# Side-chain changes in a minibinder against a Streptomyces STAS domain

The binding site on this STAS domain-containing protein from Streptomyces poses a mixed chemical problem. Leucines lie among small polar side chains, exposed backbone and charged groups, so a binder must cover nonpolar surface without leaving polar atoms buried and unpaired.

Target sequence: MTVNADRCHVEVQDQHEGIRVVVMAGEFDLDNAGPLRAAMDPQAPGVHRYVVDVSEVTFADSITLTILLQATLAREVVLAGPQPPHLAQLLRLTGADRVFAHAPSVAEGRTMVVPPR

Starting binder, 64 residues: SNLTPEEREKAEAFDEYMETLKEFAIAESALRKKEGEETQEAKDIKKLIQALQKKSQKNLRKLV

Predicted starting complex, target first:
Amino acid sequence: MTVNADRCHVEVQDQHEGIRVVVMAGEFDLDNAGPLRAAMDPQAPGVHRYVVDVSEVTFADSITLTILLQATLAREVVLAGPQPPHLAQLLRLTGADRVFAHAPSVAEGRTMVVPPR
Amino acid sequence: SNLTPEEREKAEAFDEYMETLKEFAIAESALRKKEGEETQEAKDIKKLIQALQKKSQKNLRKLV
Repeated sequence: MTVNADRCHVEVQDQHEGIRVVVMAGEFDLDNAGPLRAAMDPQAPGVHRYVVDVSEVTFADSITLTILLQATLAREVVLAGPQPPHLAQLLRLTGADRVFAHAPSVAEGRTMVVPPR
Repeated sequence: SNLTPEEREKAEAFDEYMETLKEFAIAESALRKKEGEETQEAKDIKKLIQALQKKSQKNLRKLV
């Protein structure tokens, strides 16, 4: 099930063996954060890892990062796929690139070992 | 509580980092409203963003 809002698209592509794949596309900010919050619920039953495909994110702000980071408090979060330049810069400037696990693809994000923080 | 002192220190550092990111987002939004302007307000916001970037990096050292 997906919920489209304005300039962004969030899709829960599947949930299998406790791993939820979330696809993000478009522009994310405070005004359209609801669908991402719903997809990344830290209390979602049966989820121990989120694999978040970020390859189609065209804009993100630091509120977007806080949503993803909230999930890291309770679950593993892997950012998967090539990072668009704006997102990569935001991650670097805030230091968030050191907080998330990273994988070159969703497939690798499903199987990789995520070290404890 | 149930946390060790080390776990509590990391939890507090994470909360501070999250608060810094929220301040960063507010500053980013304010700067976007000033995009293209060379006013003192725009310059002050840019300096605030730079300070918040440094603060976020400093907050992170306790986490990782």

Initially, the binder's first helix lay against the target from Ser62 to Leu73, its second met Arg92 to Gly95, and both touched Thr94. All structures and binding outcomes described here were computed, not measured.

## 1. Gln53→His

The Gln53→His variant was predicted to bind about as tightly as the starting design. On the second helix, glutamine had only grazed target Leu93, whereas histidine packed against it and hydrogen-bonded to its backbone. Binder Gln57 also gained a hydrogen bond to target Arg98. These additions brought no evident benefit, and the change was not kept.

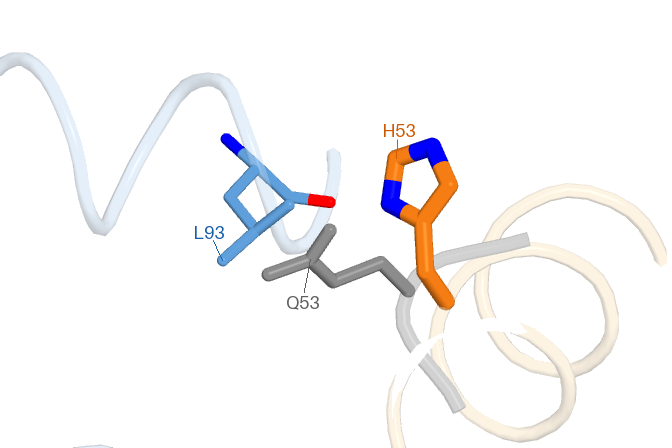
Gln53→His beside target Leu93, with the old side chain gray, the new one orange and the target blue. These views use one predicted model apiece and draw its polar contacts as dashes; the text goes by what most predictions agree on, which may be fewer bonds.

## 2. Leu21→Gln

Predicted binding was reduced after Leu21→Gln. Leucine, on the first helix, had rested against target Thr66 and Thr94, but the variant could not be placed reliably. A polar amide probably suited the threonine methyl groups less well.

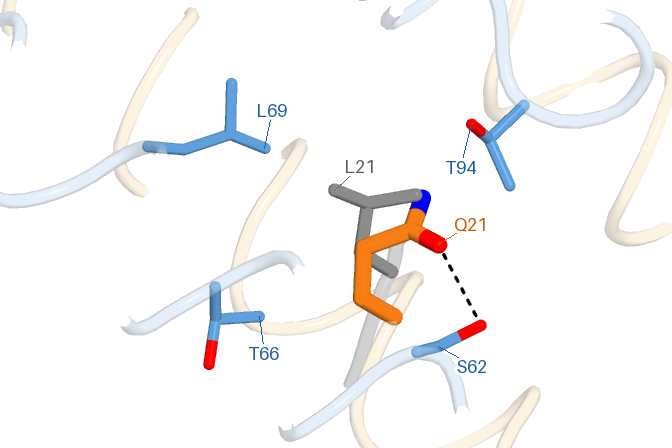
Leu21→Gln among target Ser62, Thr66, Leu69 and Thr94.

## 3. Leu21→Arg and Lys22→Ile

For Leu21→Arg with Lys22→Ile, modelled binding was lower. Binder Lys22 had only brushed target Ile63 and Thr66, and no dependable structure emerged for the variant. Putting a charge where leucine had packed was a plausible cause, although the two changes were not separated.

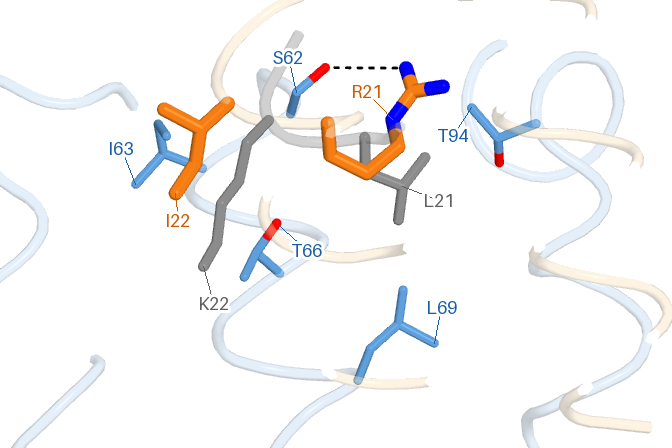
Leu21→Arg and Lys22→Ile near target Ile63, Thr66 and Thr94.

## 4. Ser56→His

With Ser56→His in place, the binder was predicted to underperform the starting design. This second-helix serine had sat against target Thr94 and hydrogen-bonded to its backbone. The variant's placement was uncertain, but a ring may have been too large for so close an approach.

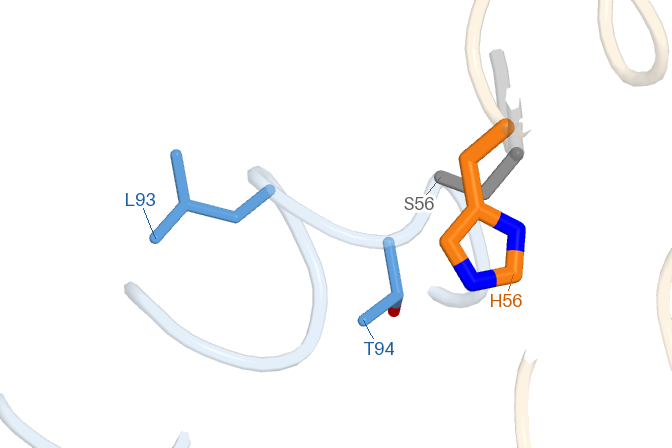
Ser56→His beside target Leu93 and Thr94.

## 5. Leu21→His

Leu21→His was a predicted setback for binding. No reliable arrangement showed what replaced leucine's packing against target Thr66 and Thr94. Like glutamine and arginine, histidine brought polar atoms to a position that appeared to prefer hydrocarbon.

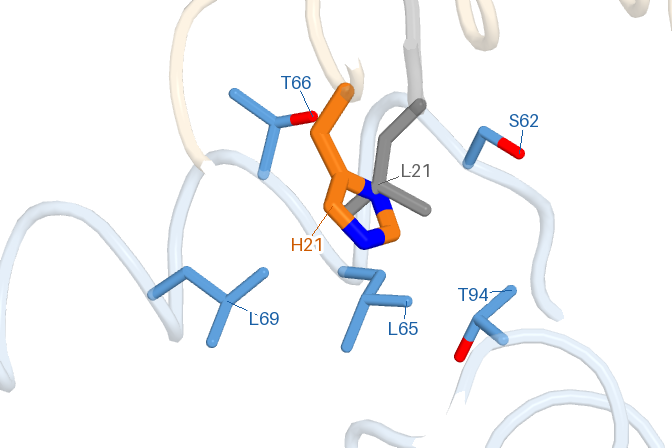
Leu21→His among target Ser62, Leu65, Thr66, Leu69 and Thr94.

## 6. Arg32→Phe

The Arg32→Phe variant was predicted to bind less tightly than the starting design. This first-helix arginine had made only glancing contact with target Phe59, and the variant's geometry remained unsettled. The contacts did not explain the loss.

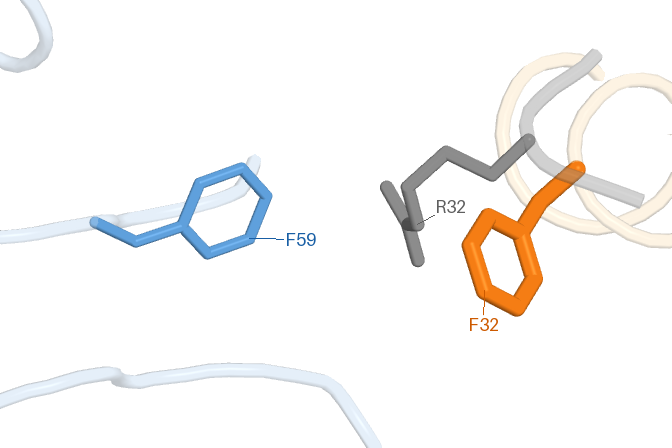
Arg32→Phe beside target Phe59.

## 7. Lys10→Met and Ala25→Met

Computed binding fell after Lys10→Met and Ala25→Met. On the first helix, Lys10 had made no lasting target contact, while Ala25 had fitted against target Ser62 and Ile63. Crowding at position 25 was possible, but the paired variant gave no trustworthy structure. The starting design remained the best design so far.

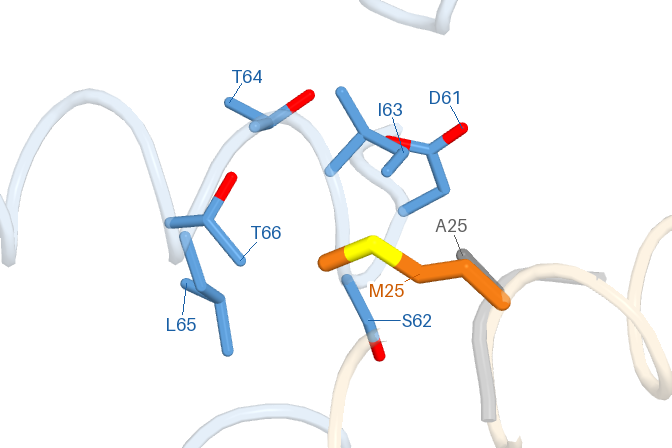
Ala25→Met, laid onto the earlier design's pose, with target Asp61 through Thr66.

## 8. Tyr17→Met

For Tyr17→Met, predicted binding was higher, and the change was carried forward. Tyrosine, on the first helix, had touched target Thr94 and hydrogen-bonded to the backbone of Thr94 and Ala96. Methionine instead packed against target Leu69. A flexible nonpolar chain beside leucine may have been worth more than hydrogen bonds, which must compete with water.

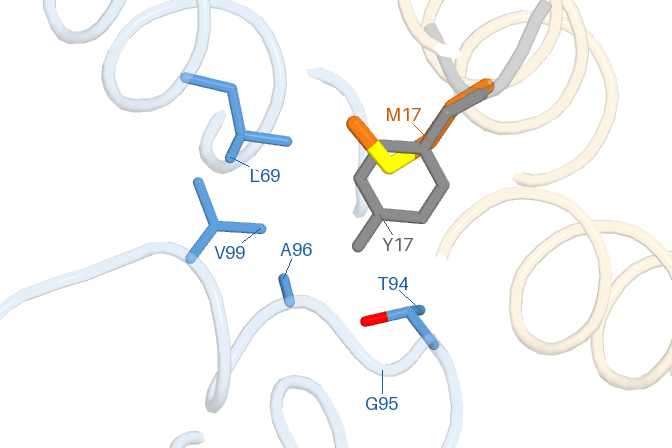
Tyr17→Met near target Leu69, Thr94 and Ala96.

## 9. Ser29→Lys and Arg61→Asp

With Ser29→Lys and Arg61→Asp, the binder was predicted to outperform the best design so far. On the first helix, Ser29 had skimmed target Leu30, whereas lysine formed a salt bridge with target Asp31. On the second, Arg61 had lacked a steady partner, whereas aspartate paired with target Arg98. Binder Gln57 also gained hydrogen bonds to that arginine. Complementary charges probably helped, though neither change could be credited alone. Both were kept.

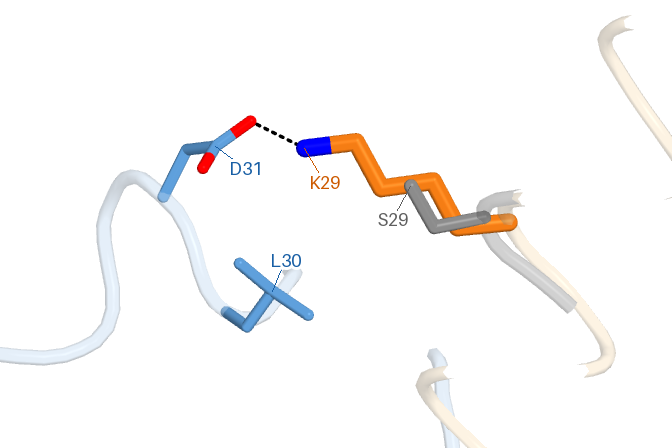
Ser29→Lys beside target Leu30 and Asp31.

## 10. Leu21→Asn

Introduced into this binder, Leu21→Asn was a large predicted setback. Leucine had packed against target Ser62, Thr66 and Thr94, with its backbone hydrogen-bonded to Ser62. The variant could not be positioned with confidence. Short, polar asparagine presumably failed to supply the same nonpolar packing.

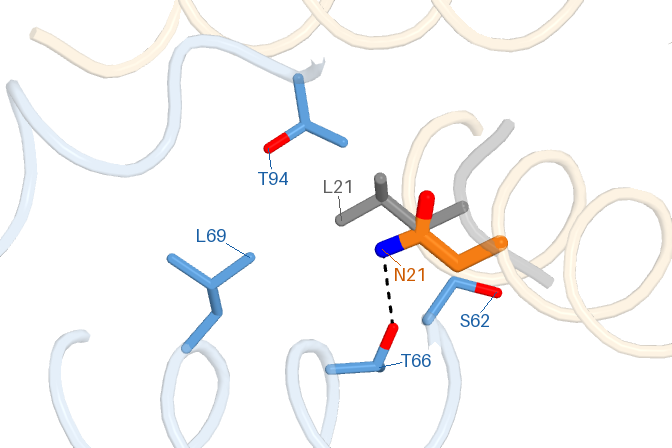
Leu21→Asn among target Ser62, Thr66, Leu69 and Thr94.

## 11. Leu60→Val

The Leu60→Val variant was predicted to bind far more tightly and became the best design so far. Leucine, on the second helix, had rested on target Gly95, while valine also reached Arg98 and Val99. Binder Glu28 and Gln57 gained packing against target Asp61 and Leu93, respectively. The shorter, β-branched side chain may have let the helices seat more closely.

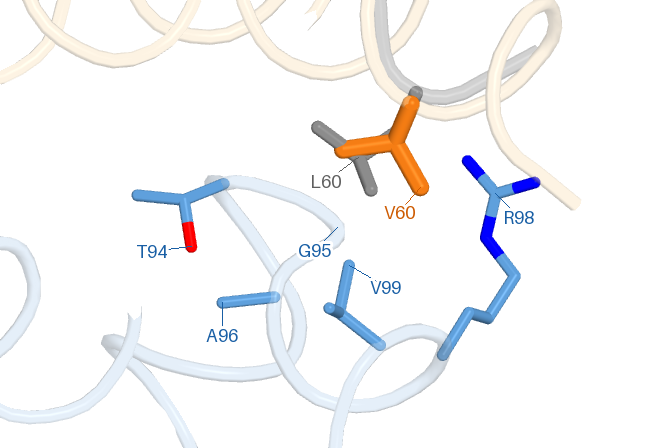
Leu60→Val near target Gly95, Arg98 and Val99.

## 12. Gln53→Tyr and Val64→Trp

Predicted binding dropped sharply after Gln53→Tyr and Val64→Trp. Tyrosine extended position 53's packing from target Leu93 to include Thr94. At the binder's terminus, tryptophan kept valine's contact with target Arg98, hydrogen-bonded to its backbone and reached Val99. However, binder Glu28 lost its packing against target Asp61, and binder Gln57 lost its backbone hydrogen bond to Arg98. Either large ring, or both, may have disturbed the wider fit.

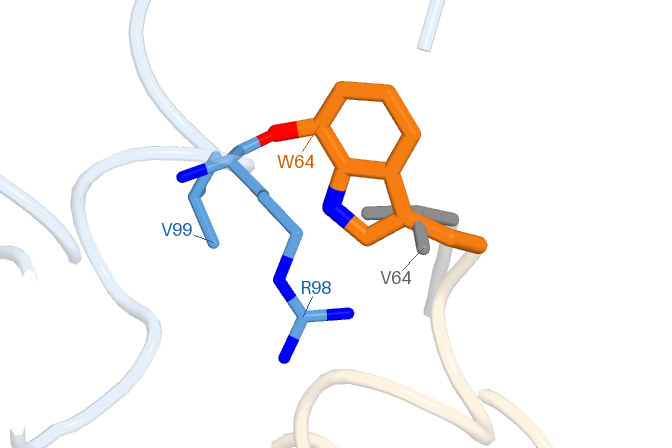
Val64→Trp beside target Arg98 and Val99.

## 13. Ala25→Met

For Ala25→Met alone, modelled binding was far lower. Methionine kept alanine's contacts with target Ser62 and Ile63 and added Leu30, while binder Met17 reached target Ala96. Yet binder Lys29 lost its salt bridge to target Asp31, and binder Lys22 and Glu28 lost packing against target Ile63 and Asp61, respectively. The added bulk probably displaced neighboring parts of the first helix.

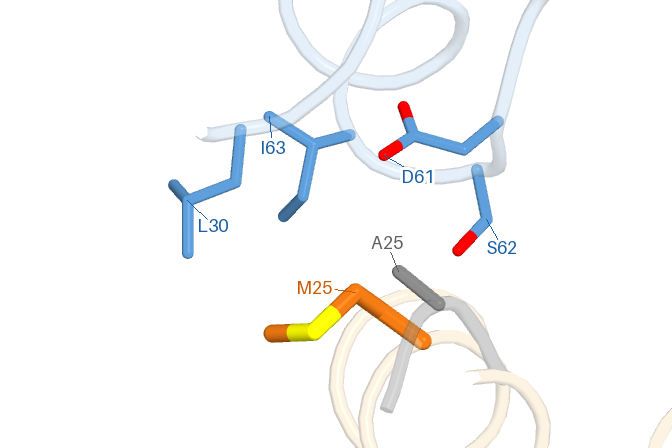
Ala25→Met among target Leu30, Asp61, Ser62 and Ile63.

## 14. Gln57→Tyr

With Gln57→Tyr, the binder was expected to underperform the best design so far. This second-helix glutamine had hydrogen-bonded to target Arg98 and to the backbone of Arg92 and Leu93. Tyrosine lost those bonds, instead lying against target Thr94, Gly95 and Arg98 with a backbone-to-backbone bond to Thr94. The ring apparently could not replace an amide that both donates and accepts hydrogen bonds within a small space.

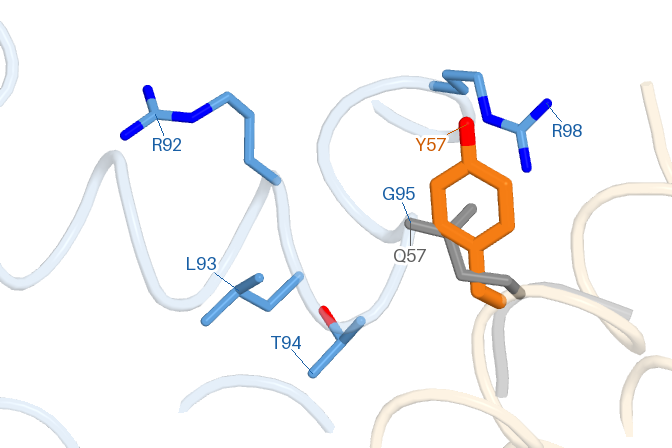
Gln57→Tyr near target Arg92, Leu93, Thr94 and Arg98.

## 15. Phe24→Ala

Phe24→Ala was a predicted improvement and was kept. Phenylalanine, on the first helix, had packed against target Ser62, Leu90 and Thr94, whereas alanine scarcely reached Ser62. Binder Ala25 and Glu28 gained packing against that serine, although binder Leu21 and Ala25 lost backbone hydrogen bonds to it. Binder Lys22 also left target Ile63, and binder Arg32 approached the like-charged target Arg7. Removing the ring may have let the helix settle, but these mixed shifts offered no clear explanation.

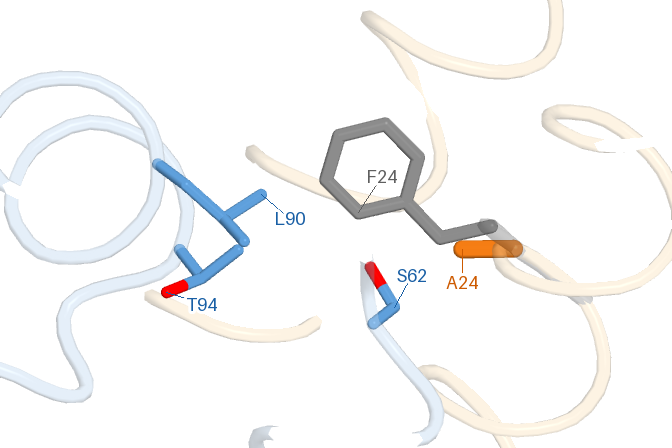
Phe24→Ala near target Ser62, Leu90 and Thr94.

## 16. Ala42→Val and Val60→Ile

The variant with Ala42→Val and Val60→Ile was predicted to bind about as tightly as the best design so far. Position 42, on the second helix, had no steady target contact before or after. Isoleucine, also β-branched, preserved valine's packing against target Gly95, Arg98 and Val99, while binder Met18 lost contact with target Leu69. Neither change was kept.

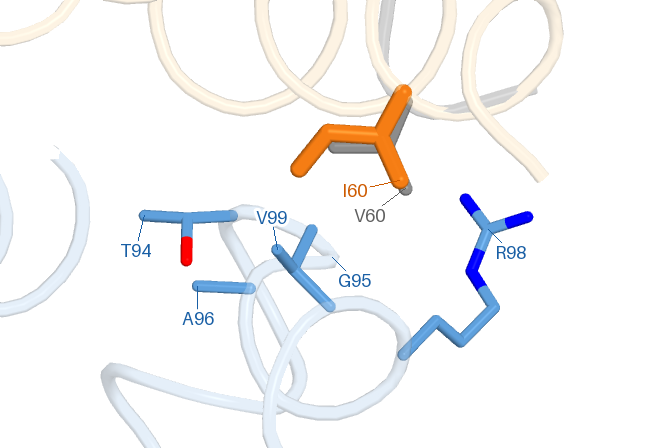
Val60→Ile near target Gly95, Arg98 and Val99.

## 17. Val60→Tyr

Computed binding was greatly reduced after Val60→Tyr. Tyrosine retained contact with target Gly95 and Val99 and added Thr94 and Ala96, but lost Arg98. As with leucine, a side chain reaching farther from the helix may have hindered a close approach.

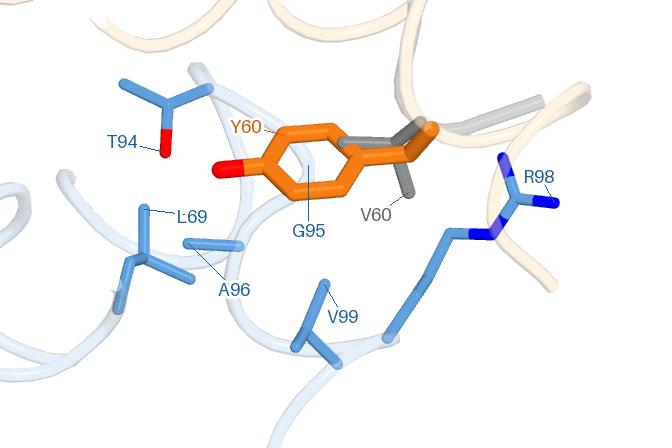
Val60→Tyr among target Thr94, Gly95, Ala96, Arg98 and Val99.

## What the target wants from a binder

The best design overall came from trial 15 and was predicted to bind far better than the start. It carried Tyr17→Met, Phe24→Ala, Ser29→Lys, Leu60→Val and Arg61→Asp.

Final binder: SNLTPEEREKAEAFDEMMETLKEAAIAEKALRKKEGEETQEAKDIKKLIQALQKKSQKNVDKLV

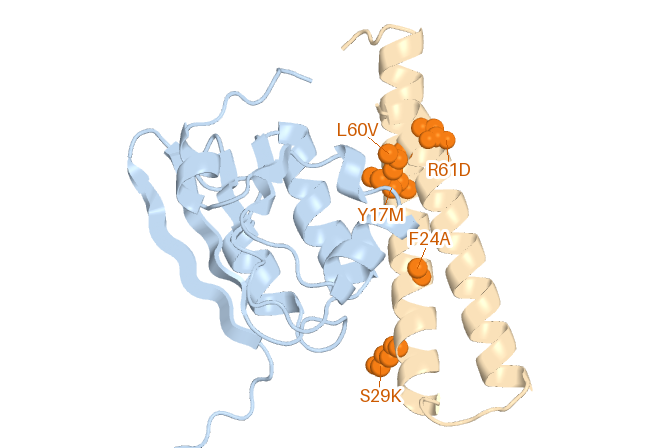
The final complex, with the target pale blue, the binder pale orange and side chains that differ from the start as orange spheres.

On the binder's first helix, the predictions favored a nonpolar face, with Met17 against target Leu69 and Leu21 against target Thr66 and Thr94. Binder Phe14 and Met18 extended that face but were never varied. Alanine was preferred at positions 24 and 25, near target Ser62.

On the second helix, they favored Ser56 and Gln57 for hydrogen bonds to the target backbone from Arg92 to Thr94, and a compact β-branched residue at position 60 over target Gly95. Binder Lys29 and Asp61, tested only together, supplied charges opposite to target Asp31 and Arg98. Binder Arg32 was also worth retaining, and in the final model it paired with target Glu27 and Asp29.

The predictions argued against polar residues at binder position 21, methionine at 25, the rings tried at 24, 32, 56, 57 and 60, and large aromatics at 53 and 64 together. Extra contacts from a bigger side chain often came with losses elsewhere, so overall fit appeared to matter more than local coverage.